# Shaping a nanobody against a Planotetraspora protein

The target is a luciferase domain-containing protein from Planotetraspora.

Target sequence: MSVSGIARQSMASRVLKQLETWPECRTGTAVCGSGAGVSVGARQILHLHTGNEAELWLTVPLIERMRPALESAQQVALEPHRDWIGIRLDTEDDADLLVALFSLAIRTHDEAEPEPEMSECLAG

Starting nanobody, numbered sequentially rather than by an antibody scheme: QVQLVESGGGMVQPGGSLRLSCAASGFNFVFFAMSWVRRAPGKGPEWVSTIGYFEGTTYYADSVKGRFTISRDNAKNTLYLQMNSLKPEDTALYYCARLAPVFKWDEIMDYWGQGTQVTVSS

In silico complex, binder last:
Amino acid sequence: MSVSGIARQSMASRVLKQLETWPECRTGTAVCGSGAGVSVGARQILHLHTGNEAELWLTVPLIERMRPALESAQQVALEPHRDWIGIRLDTEDDADLLVALFSLAIRTHDEAEPEPEMSECLAG
Amino acid sequence: QVQLVESGGGMVQPGGSLRLSCAASGFNFVFFAMSWVRRAPGKGPEWVSTIGYFEGTTYYADSVKGRFTISRDNAKNTLYLQMNSLKPEDTALYYCARLAPVFKWDEIMDYWGQGTQVTVSS
């Protein structure tokens, strides 16, 4: 069967496979019910949806700190008053960016107070 | 495509200074940690310095501490290494490298430039 079909379908799958190897990362169904989720500790902070779309929890303070850089990243979608960002996953470079932002997020979340997790996916 | 292009190498006398630059393209530079690595003639690669994402924390090999300063200009997608008080032992091909995003404690480099030669001799 065609390896090329896996590659075209699979930037979300490539990211999921990479993060599954990371200590303390656990995969499952996204809490919103649409696609896969990746948890660190008690929190699911990444959702990987069909259609090569992802949502990542960054917190409002981290988004504001990074805002000029996030706004210049064409694959990133920001919404007012949201502590999650959207990321389009069309290319390997998009996937690399998502994994880099995920790495930054897990460092930040070790310092954050827990808040109730939202159950709705922003892309859904 | 990720590209890293080093420049600023040359020949200097001991005690001199050089500033190396690394122009980065093809990725969102600001979100990646970056390193300088050098390779002296007949030797394997030696880590020199790392800077974290943004204006992140800087780290140095003991052999260069106090003499070298790593910095980044995120608006210009450029990494720098200011090298002062150069010694003959600093003679090497200097590479700019991007660190792969990994879980918290690992440092793995996934892309490298072609290098710029630094030669320190009388």

All structures and outcomes here come from computation, not from experiment.

Step 1. The first replacements are F31I in CDR1 and F54Y in CDR2. The binder's Phe31 nestles among target Met66, Ala69, Leu70, Leu97 and Leu101, and its Phe54 also meets Met66. Predicted affinity falls far below the baseline, which for now is the starting design. The variant cannot be placed reliably on the target, and neither replacement can be blamed alone.

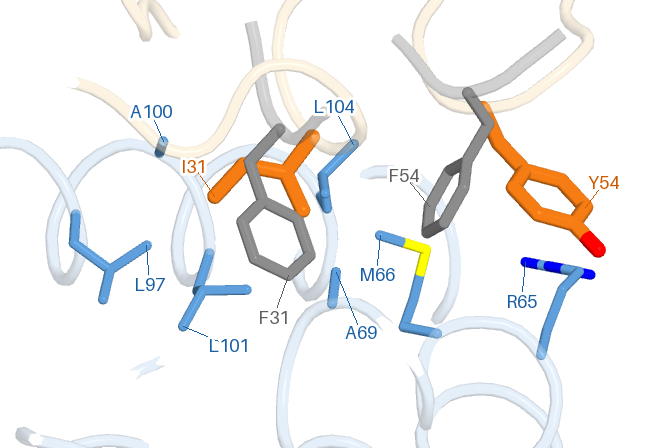
F31I and F54Y near target Met66 and Leu97, with old side chains gray, new ones orange and target residues blue. These views use one predicted model apiece and draw its polar contacts as dashes; only those that persist from model to model count as bonds in the text.

Step 2. F31W puts a larger ring at that same hydrophobic patch on the target's helices. Bearing this replacement, the binder is expected to bind much less strongly. No dependable binding mode emerges, perhaps because tryptophan is too bulky for the space.

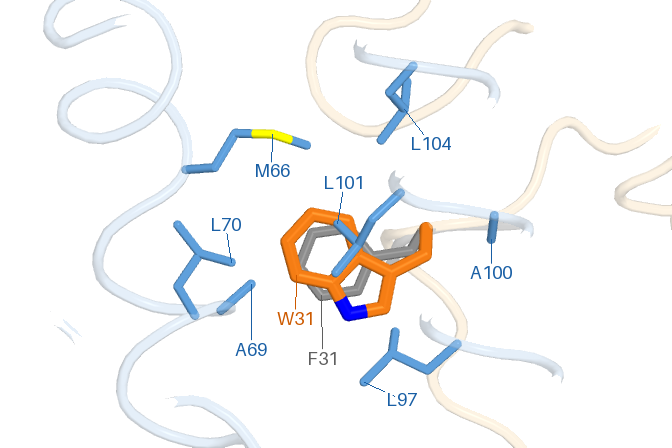
F31W among target Met66, Leu70, Leu97 and Leu101.

Step 3. F31M trades the same ring for a flexible, nonpolar chain. It appears highly detrimental to predicted binding. The modelled complex is again uncertain, but the result suggests that this patch needs phenylalanine's shape as well as its hydrophobicity.

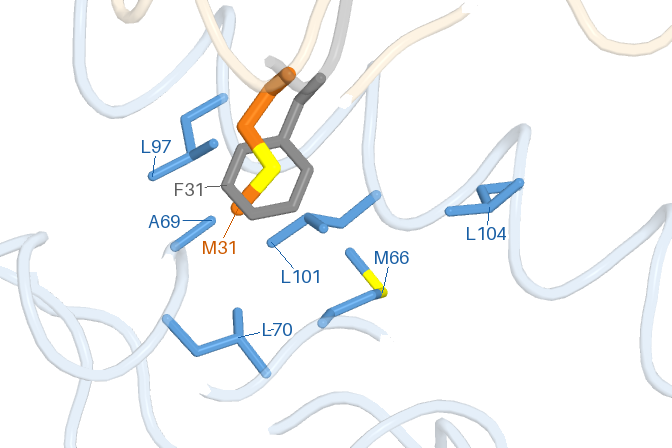
F31M beside target Met66, Ala69 and Leu97.

Step 4. V30L enlarges a CDR1 residue resting on target Ala69, while F54S removes the binder's ring from target Met66. Computed affinity drops steeply from the baseline, with no clear placement. Crowding at position 30 or lost hydrophobic contact at 54 could be responsible.

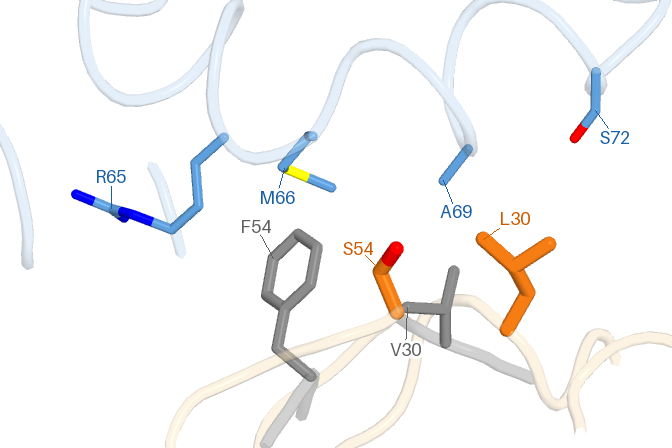
V30L and F54S near target Arg65, Met66 and Ala69.

Step 5. V102N and F103A alter CDR3, where Val102 makes a backbone hydrogen bond with target Ser103 and Phe103 lies against target Trp22, Pro23, Glu24 and Ile106. With both replacements, the binder is predicted to bind about as strongly, and the baseline stays. Asn102 keeps the bond, while Ala103 reaches only Trp22. The ring may contribute little overall, though the paired replacement could mask a loss.

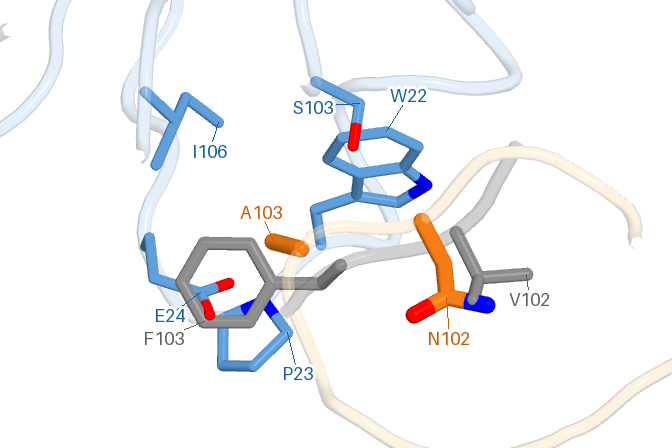
V102N and F103A with target Trp22, Ser103 and Ile106.

Step 6. F103Y adds a hydroxyl to the binder ring that spans target Trp22 to Glu24 and Ile106. It appears inconsequential for predicted binding and is not kept. Tyr103 loses Ile106, while binder Phe54 gains target Arg65 and binder Pro101 gains target Gln18 and Asp96. These shifts may cancel out.

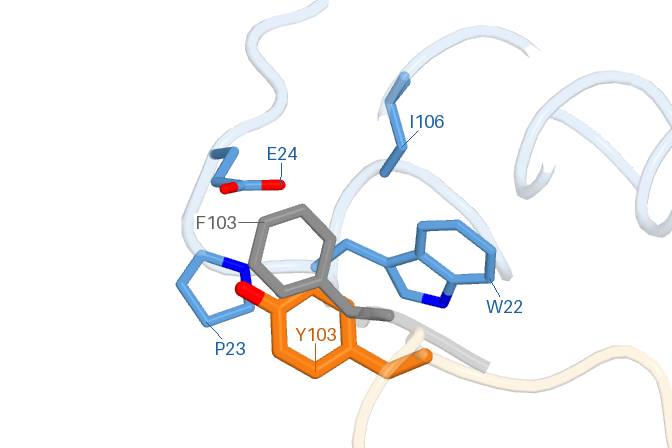
F103Y alongside target Trp22, Pro23, Glu24 and Ile106.

Step 7. F103L offers those same target residues a branched aliphatic side chain. Predicted affinity declines from the baseline. Leucine may fit this surface less comfortably than a flat ring, but there is no reliable complex to show why.

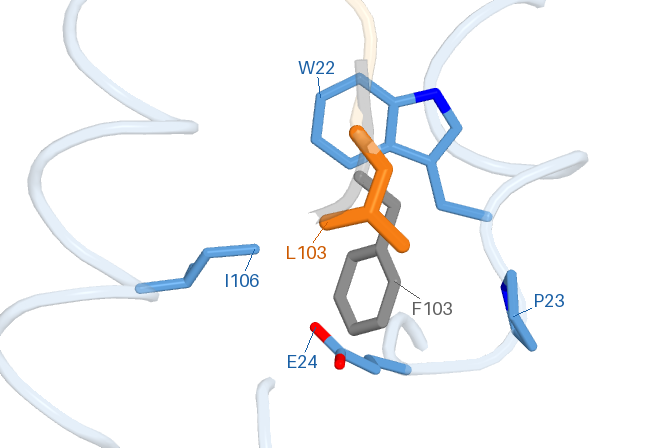
F103L near target Trp22, Pro23 and Ile106.

Step 8. N28L and F31T both change CDR1. The binder's Asn28 hydrogen-bonds to target Gln75 and touches target Leu97, part of the patch under Phe31. Carrying this pair, the binder is expected to bind far more weakly, and its placement is unresolved. Leucine cannot make a side-chain hydrogen bond and threonine covers less surface than a ring, so both may contribute.

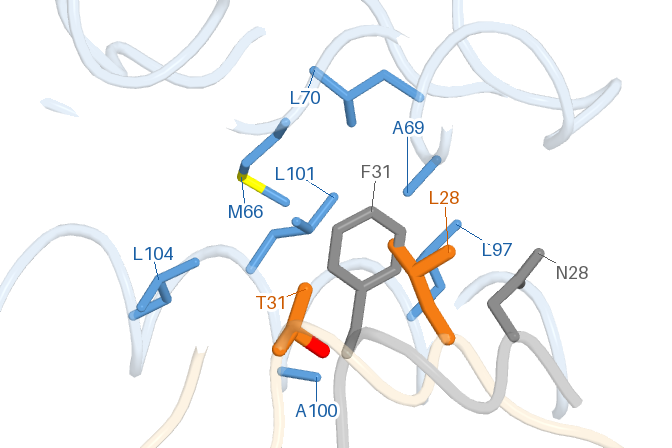
N28L and F31T with target Leu70, Leu97 and Leu101.

Step 9. G26H adds a side chain where the binder only grazes target Asp93, and F32N replaces a CDR1 ring lying on target Asp96 and Ala100. The pair appears detrimental to modelled binding. No trustworthy arrangement results; losing the ring's packing and losing glycine's flexibility are both plausible causes.

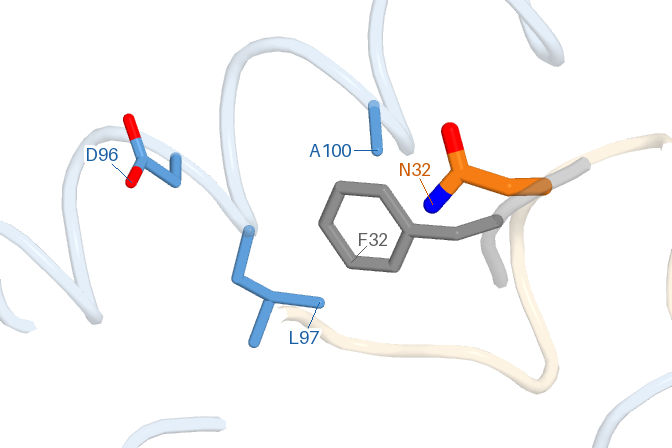
F32N beside target Asp96, Leu97 and Ala100.

Step 10. F32K puts a positive charge in place of that ring over target Asp96 and Ala100. Computed affinity falls far below the baseline, with no settled binding mode. Lysine could in principle pair with the aspartate, but that apparently cannot make up for aromatic packing.

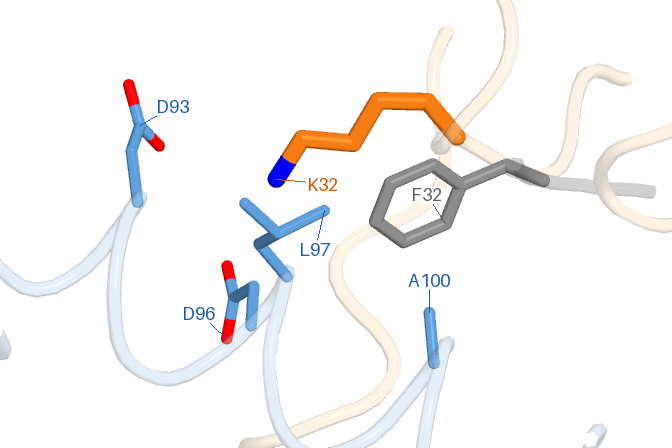
F32K near target Asp93, Asp96 and Ala100.

Step 11. R98Q neutralizes the CDR3 arginine that forms a salt bridge with target Asp96. With glutamine here, the binder is predicted to bind much less strongly. The complex becomes uncertain, suggesting that the charge pair is an anchor a neutral amide cannot supply.

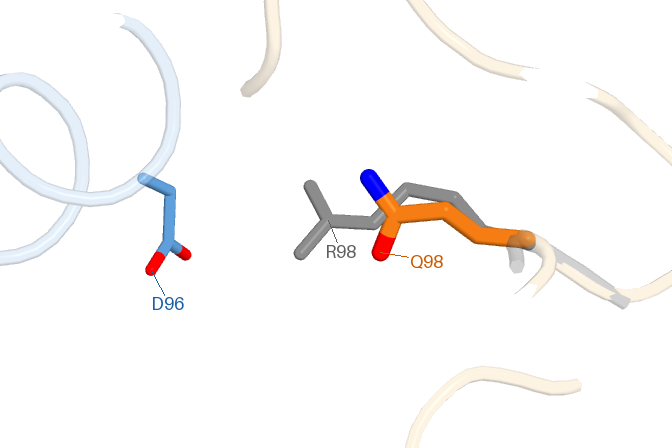
R98Q and target Asp96, with the variant laid onto the baseline's pose.

Step 12. A100I and W105Y replace two CDR3 residues that have no consistent contact with the target. Together they appear beneficial to predicted binding, and both enter the baseline. The binder's Tyr105 leans on target Arg107 and hydrogen-bonds to target Asp110, while its Ile100 just brushes target Asp96. Binder Pro101 gains target Trp22 and Ser103, binder Phe54 gains target Arg65, and binder Phe103 leaves target Ile106. The new hydrogen bond may help, as may a resettled loop, but neither replacement is tested alone.

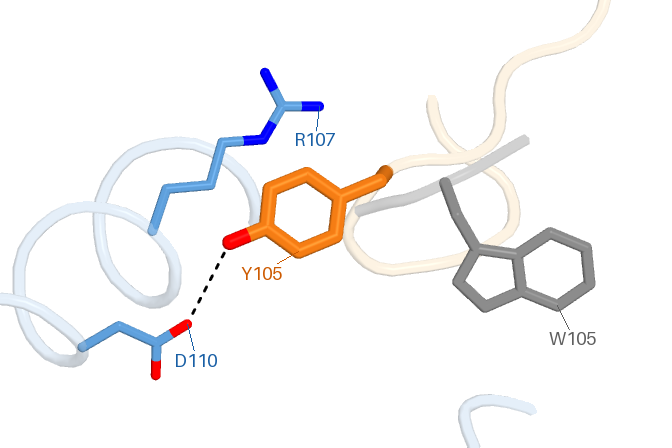
W105Y with target Arg107 and Asp110.

Step 13. F103G removes the binder side chain that now rests on target Trp22 and Pro23. Predicted affinity improves greatly over the baseline, and the replacement is carried forward. Gly103 only skims target Trp22 and Ser103, and binder Lys104 takes over from Tyr105 in packing against target Arg107. Contacts alone do not explain so large a gain. Glycine's small size and backbone freedom may let the loop settle better.

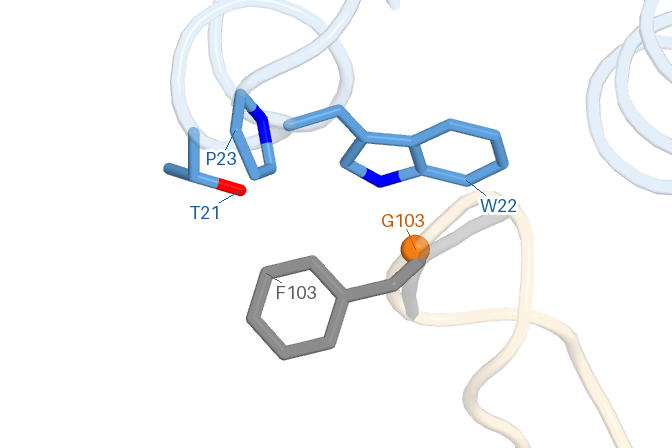
F103G beside target Thr21, Trp22 and Pro23.

Step 14. G103I puts a branched side chain where the binder's glycine lightly meets target Trp22 and Ser103. Bearing it, the binder is expected to bind less strongly, so glycine stays. Ile103 contacts target Trp22 and Pro23, and binder Tyr105 hydrogen-bonds to target Asp110. A decline despite added contact suggests that loop shape matters more here.

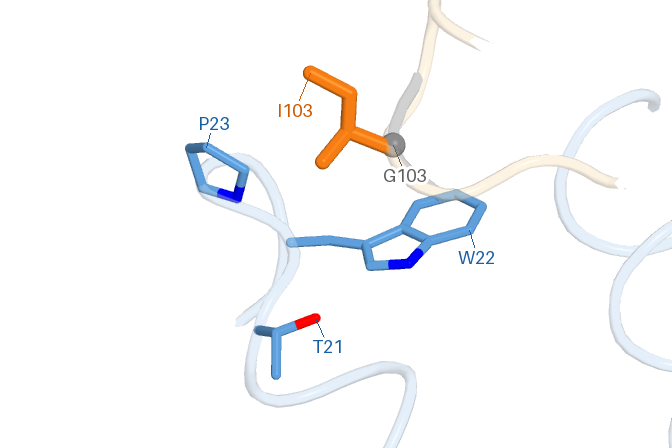
G103I next to target Thr21, Trp22 and Pro23.

Step 15. Y53G strips a CDR2 ring from target Leu104, and K104M replaces a CDR3 lysine that lies along target Glu24, Ile106 and Arg107, with a backbone hydrogen bond to the last. The pair appears favorable for computed binding and joins the baseline. Gly53 scarcely reaches Leu104, which binder Phe31 now contacts. Met104 makes a backbone hydrogen bond with target Glu24 and fits against it, Ile106 and Asp110, while binder Tyr105 engages target Arg107 and Asp110. Removing a positive charge beside Arg107 may help, as may extra room around Phe31; the two effects cannot be separated.

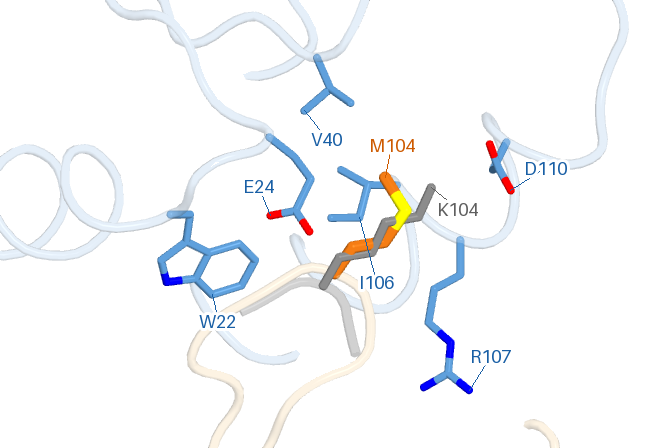
K104M among target Glu24, Ile106, Arg107 and Asp110.

Step 16. P101N and G103L change CDR3, where Pro101 sits against target Trp22, Val99, Ala100 and Ser103, and Gly103 grazes target Trp22, Glu24 and Ser103. Modelled affinity drops from the baseline, and neither is kept. Asn101 retains only Trp22, and Leu103 meets target Ile106. Binder Met104 loses its packing against Glu24 and Ile106, and binder Val102 its backbone hydrogen bond with Trp22. Either replacement could have distorted the loop.

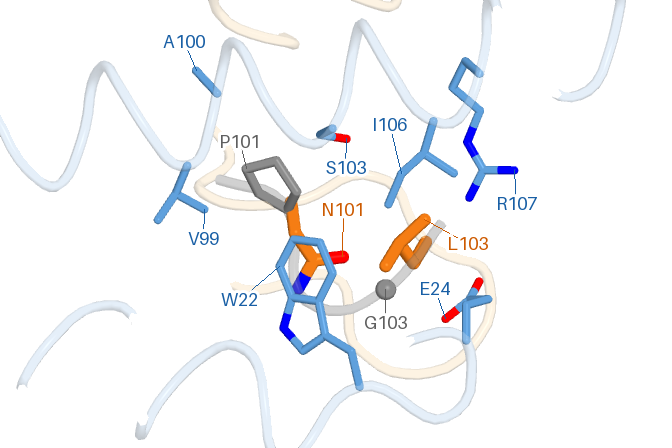
P101N and G103L near target Trp22, Val99 and Ile106.

Step 17. F31Y adds a hydroxyl to the binder ring in the hydrophobic patch, and G103Q adds a polar side chain where glycine skims target Trp22. With these replacements, the binder is predicted to bind far less strongly, and the baseline stands. Tyr31 keeps only target Leu97, while Gln103 touches target Pro23. The patch probably accommodates a hydroxyl poorly, though losing glycine may also cost.

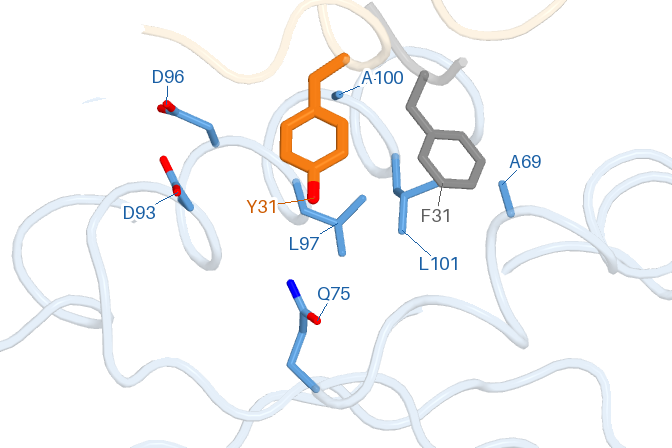
F31Y with target Ala69, Gln75, Asp96 and Leu97.

The best design overall comes from step 15. It carries Y53G, A100I, F103G, K104M and W105Y, and is predicted to bind far better than the start, with a confidently modelled interface.

Final sequence: QVQLVESGGGMVQPGGSLRLSCAASGFNFVFFAMSWVRRAPGKGPEWVSTIGGFEGTTYYADSVKGRFTISRDNAKNTLYLQMNSLKPEDTALYYCARLIPVGMYDEIMDYWGQGTQVTVSS

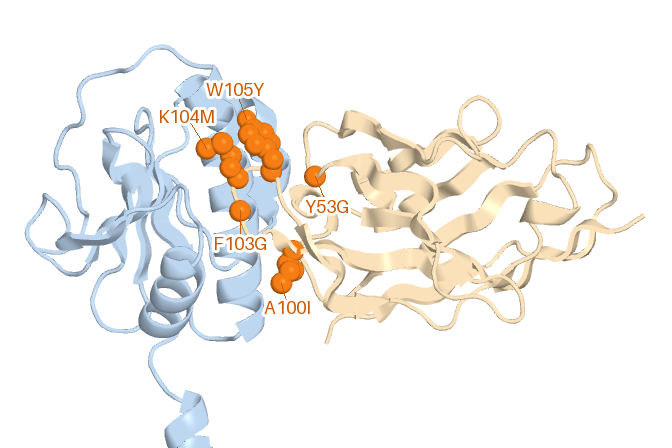
The final complex, with the target pale blue, the binder pale orange and side chains that differ from the start as orange spheres.

Against this target, the predictions favor phenylalanine at binder position 31, filling the hydrophobic patch around target Met66, Leu70 and Leu97. Beside it, they favor Phe32 over target Asp96 and Ala100, and Arg98 paired with that aspartate. The binder's Asn28, Val30 and Phe54 add surrounding contacts, although their individual worth is untested.

In CDR3, the favored combination is Pro101 against target Trp22, glycine at 103, an uncharged methionine at 104 by target Ile106, and a tyrosine at 105 that hydrogen-bonds to target Asp110. Of these, only the glycine's benefit is isolated. In the final model, binder Glu107 also forms a salt bridge with target Arg107.

The predictions argue against reshaping the binder's ring at 31, putting a polar or charged side chain at 32, neutralizing 98, or adding bulk back at 103 simply to make more contact.